# Sequence variants of a minibinder against a flavodoxin family protein

An isoleucine on a helix near the target's C-terminus lies at the centre of this site, covered by nonpolar binder side chains. The target is a flavodoxin family protein from Euryarchaeota, and the binder is a 67-residue helical minibinder. All structures and outcomes here are computed predictions, untested by experiment.

Target sequence: MSKCYATNYNSSPHKGNGNTAVILDPFLQGMKEAGADISLHYTDDLIISACRGDLRCMTHTPGTCIHDDDMRWLFPKMEDADIWVLASPLYCDGVTGPMKTLMDRMVPLLQLFVELREDRCRHPLWTPKERMIVLVSNCGFWENESFDPVIAQTKAFAKNVHAEYAGSIIRPHGPTLKAMIQKGLPVQDVLDSIRDAGFQLIDKGYMDECTLNAISRPLKTRDAFLKDANEIIQNIIDHAMIHSESL

Starting binder sequence: SDSDLNEEFTYDELKEIFDFDEDETDDDLLYSLMNEMKDFIDDQPETGMMTKKEVLEMVADVMFYDF

The two are predicted to dock like this:
Amino acid sequence: MSKCYATNYNSSPHKGNGNTAVILDPFLQGMKEAGADISLHYTDDLIISACRGDLRCMTHTPGTCIHDDDMRWLFPKMEDADIWVLASPLYCDGVTGPMKTLMDRMVPLLQLFVELREDRCRHPLWTPKERMIVLVSNCGFWENESFDPVIAQTKAFAKNVHAEYAGSIIRPHGPTLKAMIQKGLPVQDVLDSIRDAGFQLIDKGYMDECTLNAISRPLKTRDAFLKDANEIIQNIIDHAMIHSESL
Amino acid sequence: SDSDLNEEFTYDELKEIFDFDEDETDDDLLYSLMNEMKDFIDDQPETGMMTKKEVLEMVADVMFYDF
Repeated sequence: MSKCYATNYNSSPHKGNGNTAVILDPFLQGMKEAGADISLHYTDDLIISACRGDLRCMTHTPGTCIHDDDMRWLFPKMEDADIWVLASPLYCDGVTGPMKTLMDRMVPLLQLFVELREDRCRHPLWTPKERMIVLVSNCGFWENESFDPVIAQTKAFAKNVHAEYAGSIIRPHGPTLKAMIQKGLPVQDVLDSIRDAGFQLIDKGYMDECTLNAISRPLKTRDAFLKDANEIIQNIIDHAMIHSESL
Repeated sequence: SDSDLNEEFTYDELKEIFDFDEDETDDDLLYSLMNEMKDFIDDQPETGMMTKKEVLEMVADVMFYDF
């Protein structure tokens, strides 16, 4: 088989030093171990202008956006890729602004015509290609349900670009995972499950539900999470680092 | 005020503020936060300090915003 190409985008402003990289990097390693070609791009290193919604890429310059920015060389890579990995921290229930900007700039894949696909109006692709999309995301809050909106958005996006939504790597209370790694506490099972998910995706074309559930397992009780977080905040308040009326 | 945000702290002062004892804490977030602060301060050879603004930004960063 020709080598599977997975292009990965990390939209954390902290790039390789953030909580998104903590979960993305083992996933990339798993895909690489299974034989995929991997590219990784940090949106913070890219200059990508917002789509203006003028649809010239569907009408006057079919398949090509008028913006002269980093999409000029990225767009062909995304067209060529078998897998798009969209890695973003959860910002206000969605992906980061830069990630959303990247997603909006994929309109040149699409024709202006409208067709019915799976009982919904969609734009057809210029060039058919089987692709998969994976969401990789973390959030600060404790609950898995925090990801429900971004998962729904990513599923809808995948359908719009004619890609299979292969699943999501979600890590609630993401800072807790990073902290536990730094402290040497036993979370290797989570990291191993992330790597396994990447390997499974390339090796067999899907990720096992049990593997994904293991990645998202609670690392501490919600009560412990609330206590730990609020103690740090209380110490900030007790030492007048913030104005008391800001509470 | 902006002048309050320029107040500076040594690592030892931050340990006292956050009631941190690396041998006794079982708070993983506090442990990670204090290590990040120490690394930041160690990279400031001219001052050896963090401003209040930098402390608050790092708390937000470690705990909430690089979700």

Every mutation is in the binder. Each mutant is made from and compared with the working design, the best so far, which is initially the starting sequence.

Mutant 1. Asp66→Gly removes a side chain in the binder's tail that hydrogen-bonds to target Ser12 and the Asn19 backbone and touches Gly18. The mutation is predicted to be tolerated. The glycine backbone bonds to target Asn19 and Asn138, perhaps offsetting the loss.

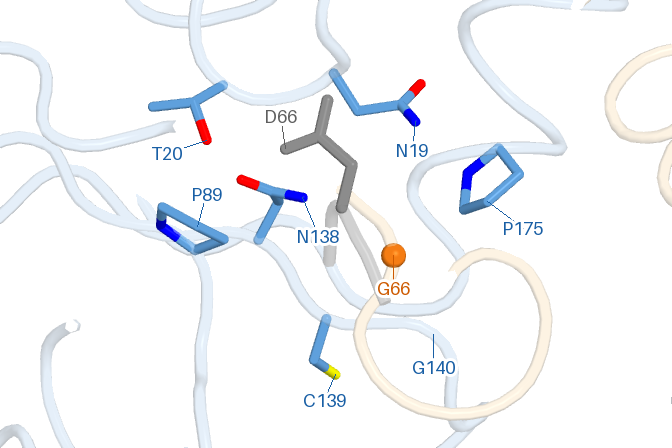
Asp66→Gly near target Asn19 and Asn138, with the old side chain gray, the new residue orange and target residues blue. In every panel, a dashed line is a polar contact in that particular model; the text follows the consensus of the predictions, so the two can differ.

Mutant 2. Phe67→Ser replaces the terminal ring that rests on target Tyr91. Predicted affinity is about the same. Serine hydrogen-bonds to target Asn19 through both backbone and side chain, apparently an even trade for aromatic packing.

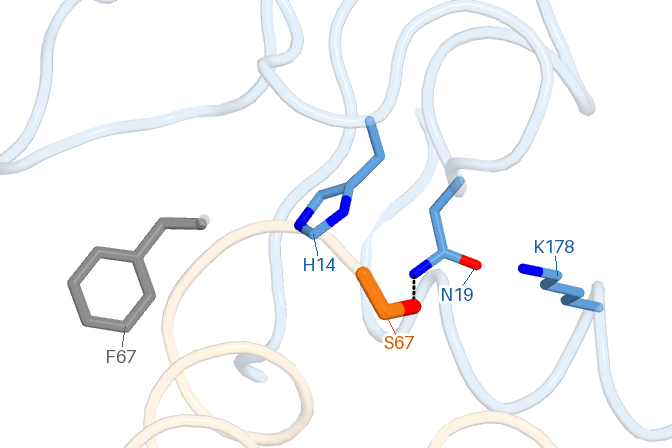
Phe67→Ser near target His14 and Asn19, with the old binder overlaid on the new pose.

Mutant 3. Leu30→Tyr enlarges a helix 2 residue lying against target Ile232. Predicted affinity decreases. The mutant cannot be placed reliably, so its contacts offer no explanation, though a bulky phenol may fit poorly here.

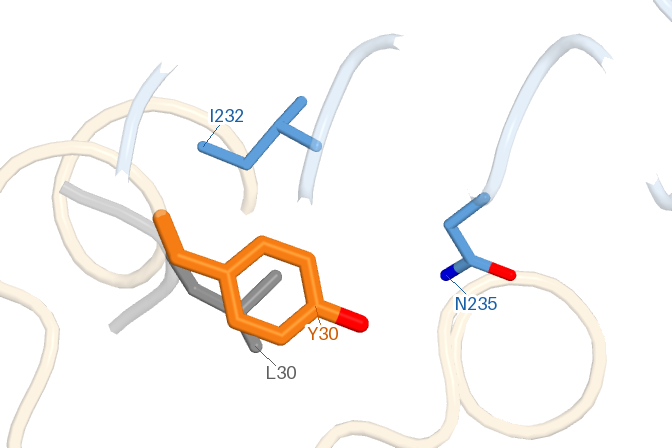
Leu30→Tyr beside target Ile232 and Asn235.

Mutant 4. Lys52→Gln neutralizes a helix 3 residue that touches target Met241 and bonds to the Ala240 backbone. The mutant comes out level in the prediction. Glutamine still touches Met241 and bonds to its backbone instead, suggesting that the charge is dispensable.

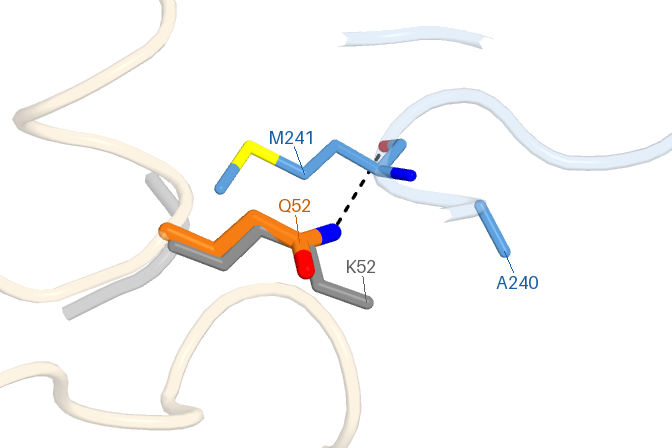
Lys52→Gln beside target Ala240 and Met241.

Mutant 5. Asp66→His puts a ring where aspartate meets target Ser12, Gly18 and Asn19. Predicted binding is essentially unchanged. Histidine takes over the contact with target Tyr91 from binder Phe67 and forms a backbone bond with target Cys92, so the tail seems able to rearrange.

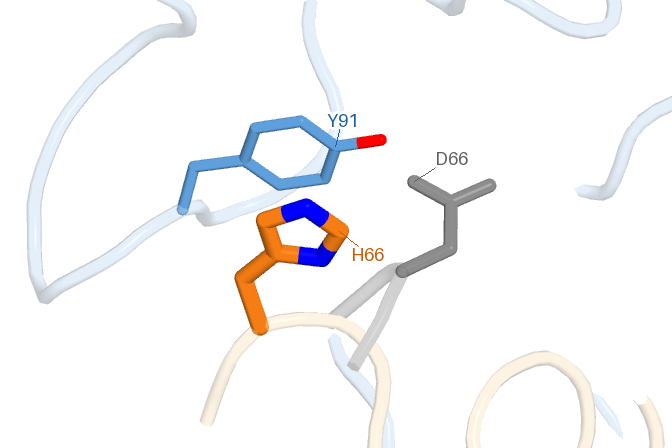
Asp66→His beside target Tyr91, with the old binder overlaid.

Mutant 6. Phe67→Tyr adds a hydroxyl to the ring contacting target Tyr91. The prediction favors neither version. A backbone hydrogen bond to target His14 replaces the ring contact, which appears to contribute little.

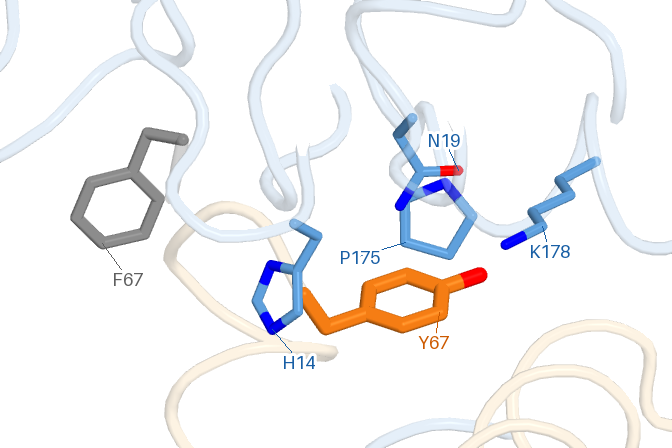
Phe67→Tyr near target His14 and Asn19, with the old binder overlaid.

Mutant 7. Phe67→His exchanges the same partner of target Tyr91 for a smaller, polar ring. This is predicted to be tolerated. Histidine leans on target His14 while its backbone bonds to Asn19, probably another equivalent arrangement of the tail.

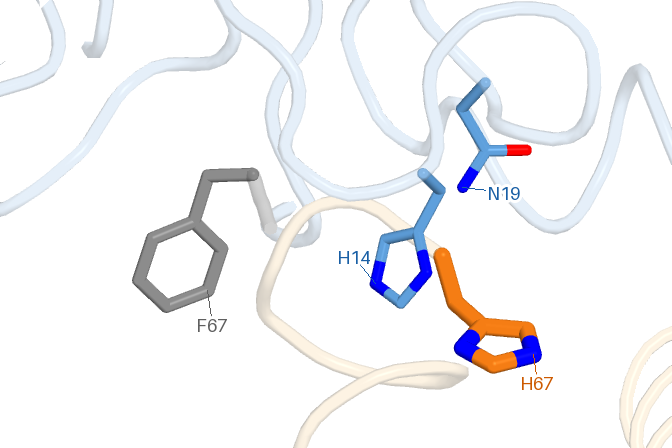
Phe67→His near target His14 and Asn19, with the old binder overlaid.

Mutant 8. Tyr31→Phe removes the hydroxyl from a helix 2 ring lying along target Lys183. Predicted affinity holds steady. The ring keeps that contact and also reaches target Gln182, implying that the hydroxyl matters little.

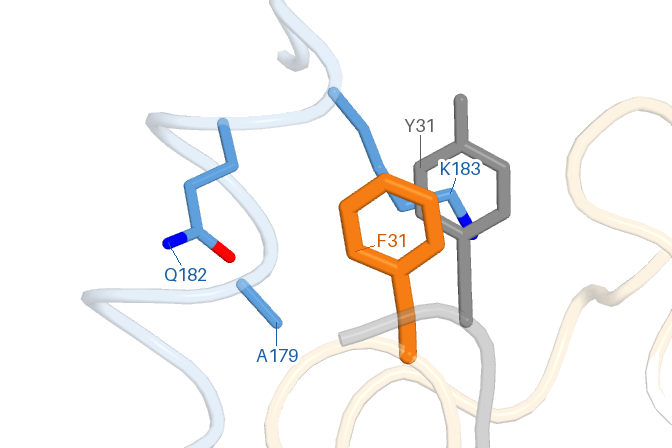
Tyr31→Phe beside target Gln182 and Lys183.

Mutant 9. Met63→Ile introduces a branched side chain where helix 3 meets target Ala229 and Ile232. The mutant is predicted to bind about as well. Isoleucine touches the same residues, consistent with one nonpolar group standing in for another.

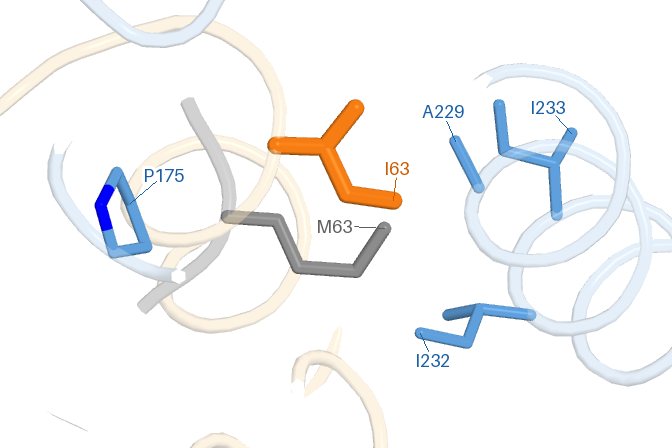
Met63→Ile among target Ala229, Ile232 and Ile233.

Mutant 10. Glu16→His, Asp28→Ile and Phe67→Ser are combined. Glu16 in helix 1 grazes target His239, Asp28 in helix 2 touches target Met180 and forms a salt bridge with Lys183, and Phe67 rests on target Tyr91. Predicted affinity stays about the same. Ile28 contacts target Ala179, Met180, Lys183 and Leu185, while His16 has no lasting partner and Ser67 only brushes target His14. Gains and losses may cancel.

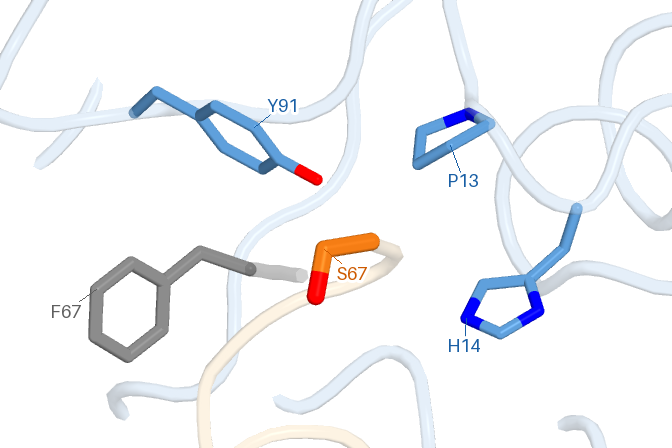
Phe67→Ser near target Pro13, His14 and Tyr91, with the old binder overlaid.

Mutant 11. Glu16→His and Phe67→Ser now accompany Val62→Tyr, at a helix 3 position that scarcely reaches target Asn19 and Pro175. The combination comes out even in the prediction, so the starting sequence remains the working design. Tyr62 settles against target Pro175, but binder Ile17 and Leu56 lose target Met241, possibly offsetting that gain.

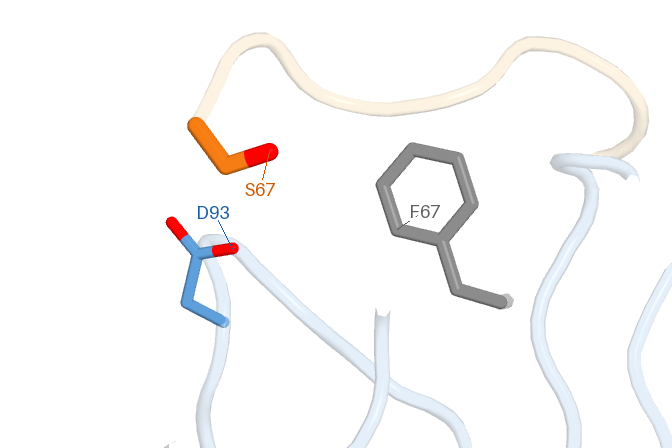
Phe67→Ser near target Asp93, with the old binder overlaid.

Mutant 12. Met63→Leu, Asp66→Gly and Phe67→Ser together alter the contacts with target Ala229 and Ile232, the Ser12 loop and Tyr91. The mutant comes out far ahead in the prediction and becomes the working design. Leu63 additionally reaches target Ile233, and the Gly66 backbone bonds to target Asn19 and Asn138. Ser67 hydrogen-bonds to target Ser12, Asn19 and Tyr91 and lies against Pro13 and His14. A slimmer tail plausibly fits more closely among these loops. However, neither tail mutation helps alone and Leu63 is never tested separately, so the credit belongs to the combination.

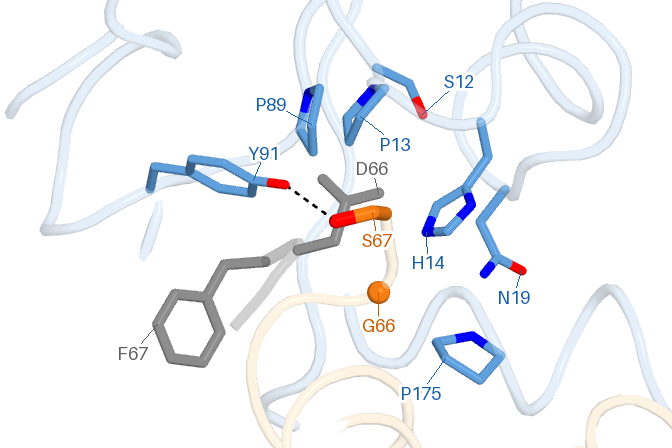
Phe67→Ser and Asp66→Gly near target Ser12, Asn19 and Tyr91, with the old binder overlaid.

Mutant 13. Ser32→Arg places a long, positive side chain where helix 2 touches target Pro175. It is predicted to be severely damaging. Arginine gains a hydrogen bond to target Asn19 and contacts Pro175, Lys178 and Ala179, but its charge sits close to that of Lys178. Repulsion and crowding probably outweigh the added contacts.

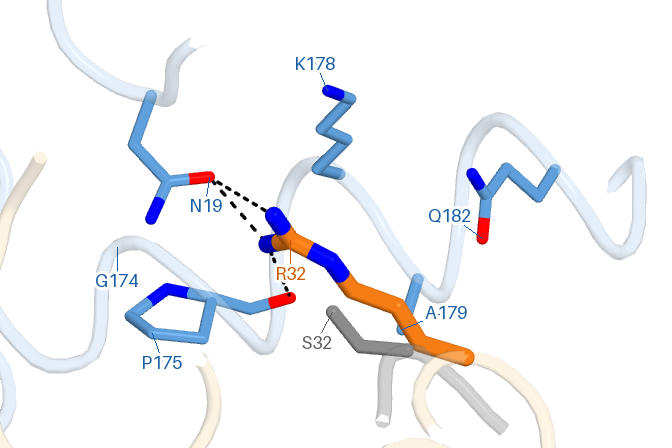
Ser32→Arg among target Asn19, Pro175 and Lys178.

Mutant 14. Asp28→Leu removes an acid that now forms salt bridges with target Lys183 and Lys220 and touches Thr176 and Met180. Predicted affinity increases, and the mutation joins the working design. Leucine lies against target Thr176, Ala179, Met180, Lys183 and Leu185. Despite its lysines, this patch offers much nonpolar surface, which likely suits a hydrocarbon better than a carboxylate. Isoleucine brings no net gain in mutant 10, but its shape, accompanying mutations and background all differ.

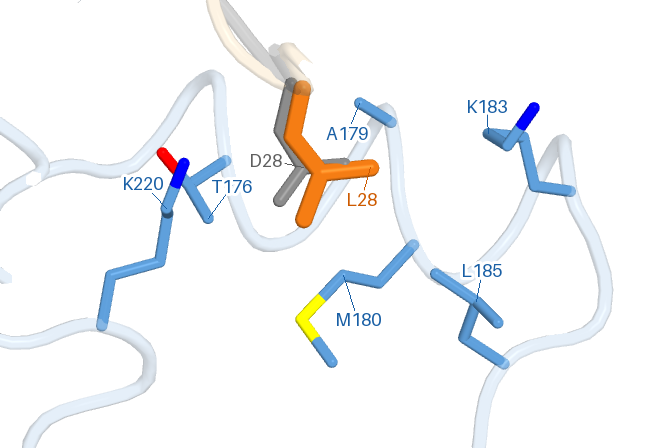
Asp28→Leu among target Ala179, Met180, Lys183 and Leu185.

Mutant 15. Lys52→Phe substitutes an aromatic ring for the lysine touching target Met241. Predicted binding is similar, and lysine stays. The ring meets target Ile236 and His239, while binder Phe9, Ile17 and Val55 lose target Met241, suggesting that packing is merely redistributed.

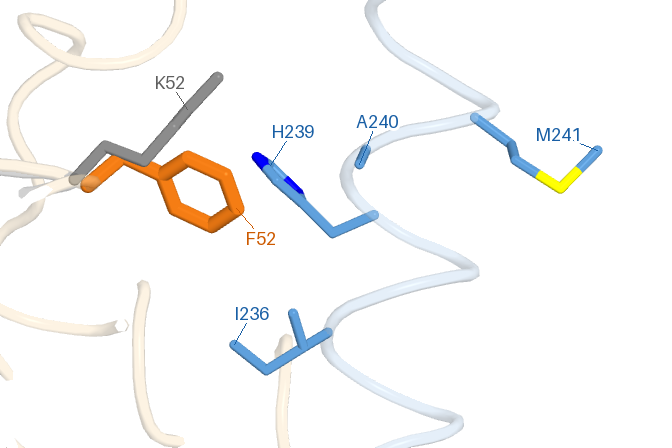
Lys52→Phe near target Ile236, His239 and Met241.

Mutant 16. Gly66→His adds a side chain to the tail residue whose backbone bonds to target Asn138. The mutant is predicted to bind much more weakly. Histidine makes only glancing contacts, and both that bond and the backbone bond between binder Phe64 and target Gly140 disappear. Since histidine is tolerated in mutant 5, the preference for glycine probably arises only once the tail is closely seated.

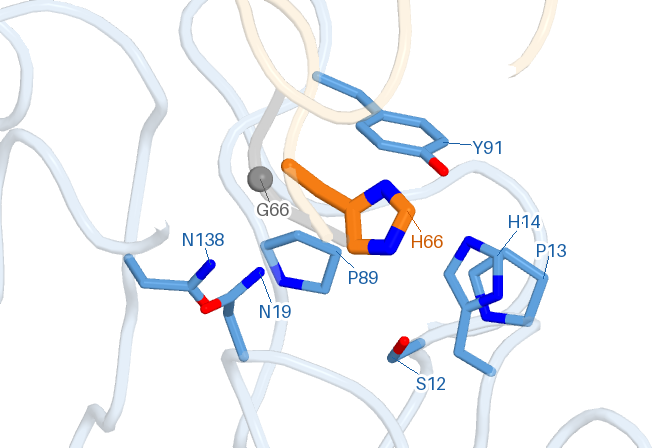
Gly66→His near target Asn19, Pro89 and Asn138.

Mutant 17. Asp27→Asn neutralizes a loop residue just before helix 2 that touches target Asp228 and lies near Glu231, both acidic. The mutation is predicted to be advantageous and enters the working design. Asparagine hydrogen-bonds to Glu231 and the Asp228 backbone. The amide likely relieves repulsion while supplying a hydrogen-bond donor of nearly the same shape.

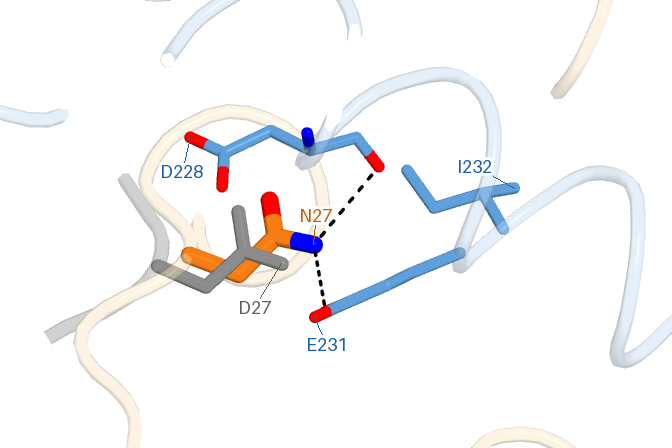
Asp27→Asn beside target Asp228 and Glu231.

Mutant 18. Ile17→Val shortens a helix 1 residue that meets target His239 through packing and a backbone hydrogen bond. Predicted affinity is essentially unchanged, and isoleucine stays. Valine preserves both interactions, so the extra carbon appears unimportant.

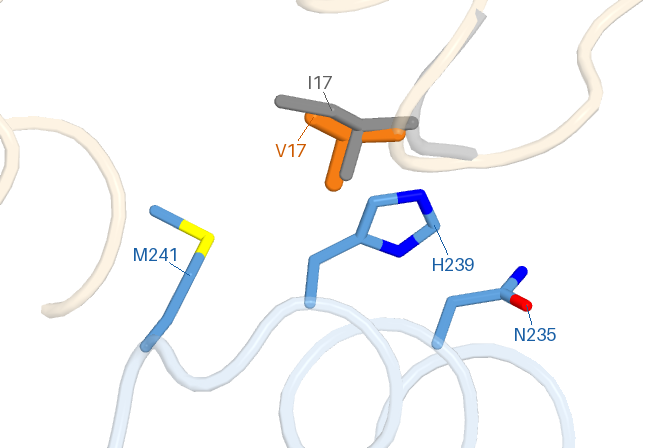
Ile17→Val near target Asn235, His239 and Met241.

The best design overall is mutant 17, which carries Asp27→Asn, Asp28→Leu, Met63→Leu, Asp66→Gly and Phe67→Ser. It comes out far ahead of the start in the prediction, and its interface is modelled with confidence.

Final binder sequence: SDSDLNEEFTYDELKEIFDFDEDETDNLLLYSLMNEMKDFIDDQPETGMMTKKEVLEMVADVLFYGS

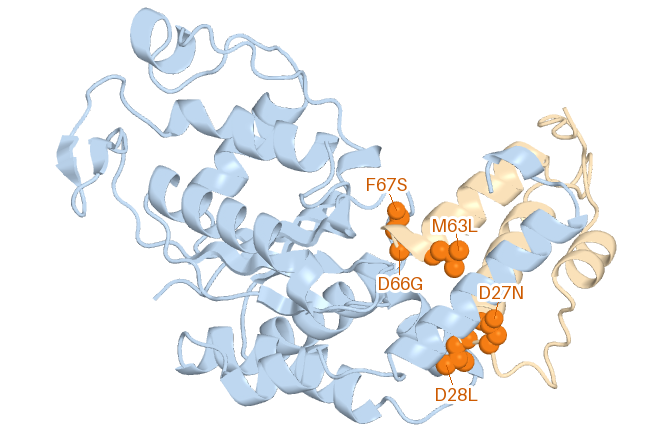
The final complex, with the target pale blue, the binder pale orange and side chains that differ from the start as orange spheres.

The predictions favor a nonpolar face over target Ala229, Ile232, Ile233 and Ile236, supplied by binder Phe18, Leu29, Leu30, Leu56, Val59 and Leu63. Alongside it, they favor leucine at binder position 28 for the patch around target Met180, and a neutral hydrogen-bond donor at position 27 facing target Asp228 and Glu231. In the tail, they prefer small Gly66 and Ser67, in combination with Leu63, with the backbone bonding to target Ser12, Asn19, Asn138 and Gly140. Binder positions 17 and 31 accept conservative changes, and position 52 accepts varied chemistry. The predictions argue against tyrosine at position 30, a long positive side chain at position 32 beside target Lys178, and bulk at position 66 once the tail is seated.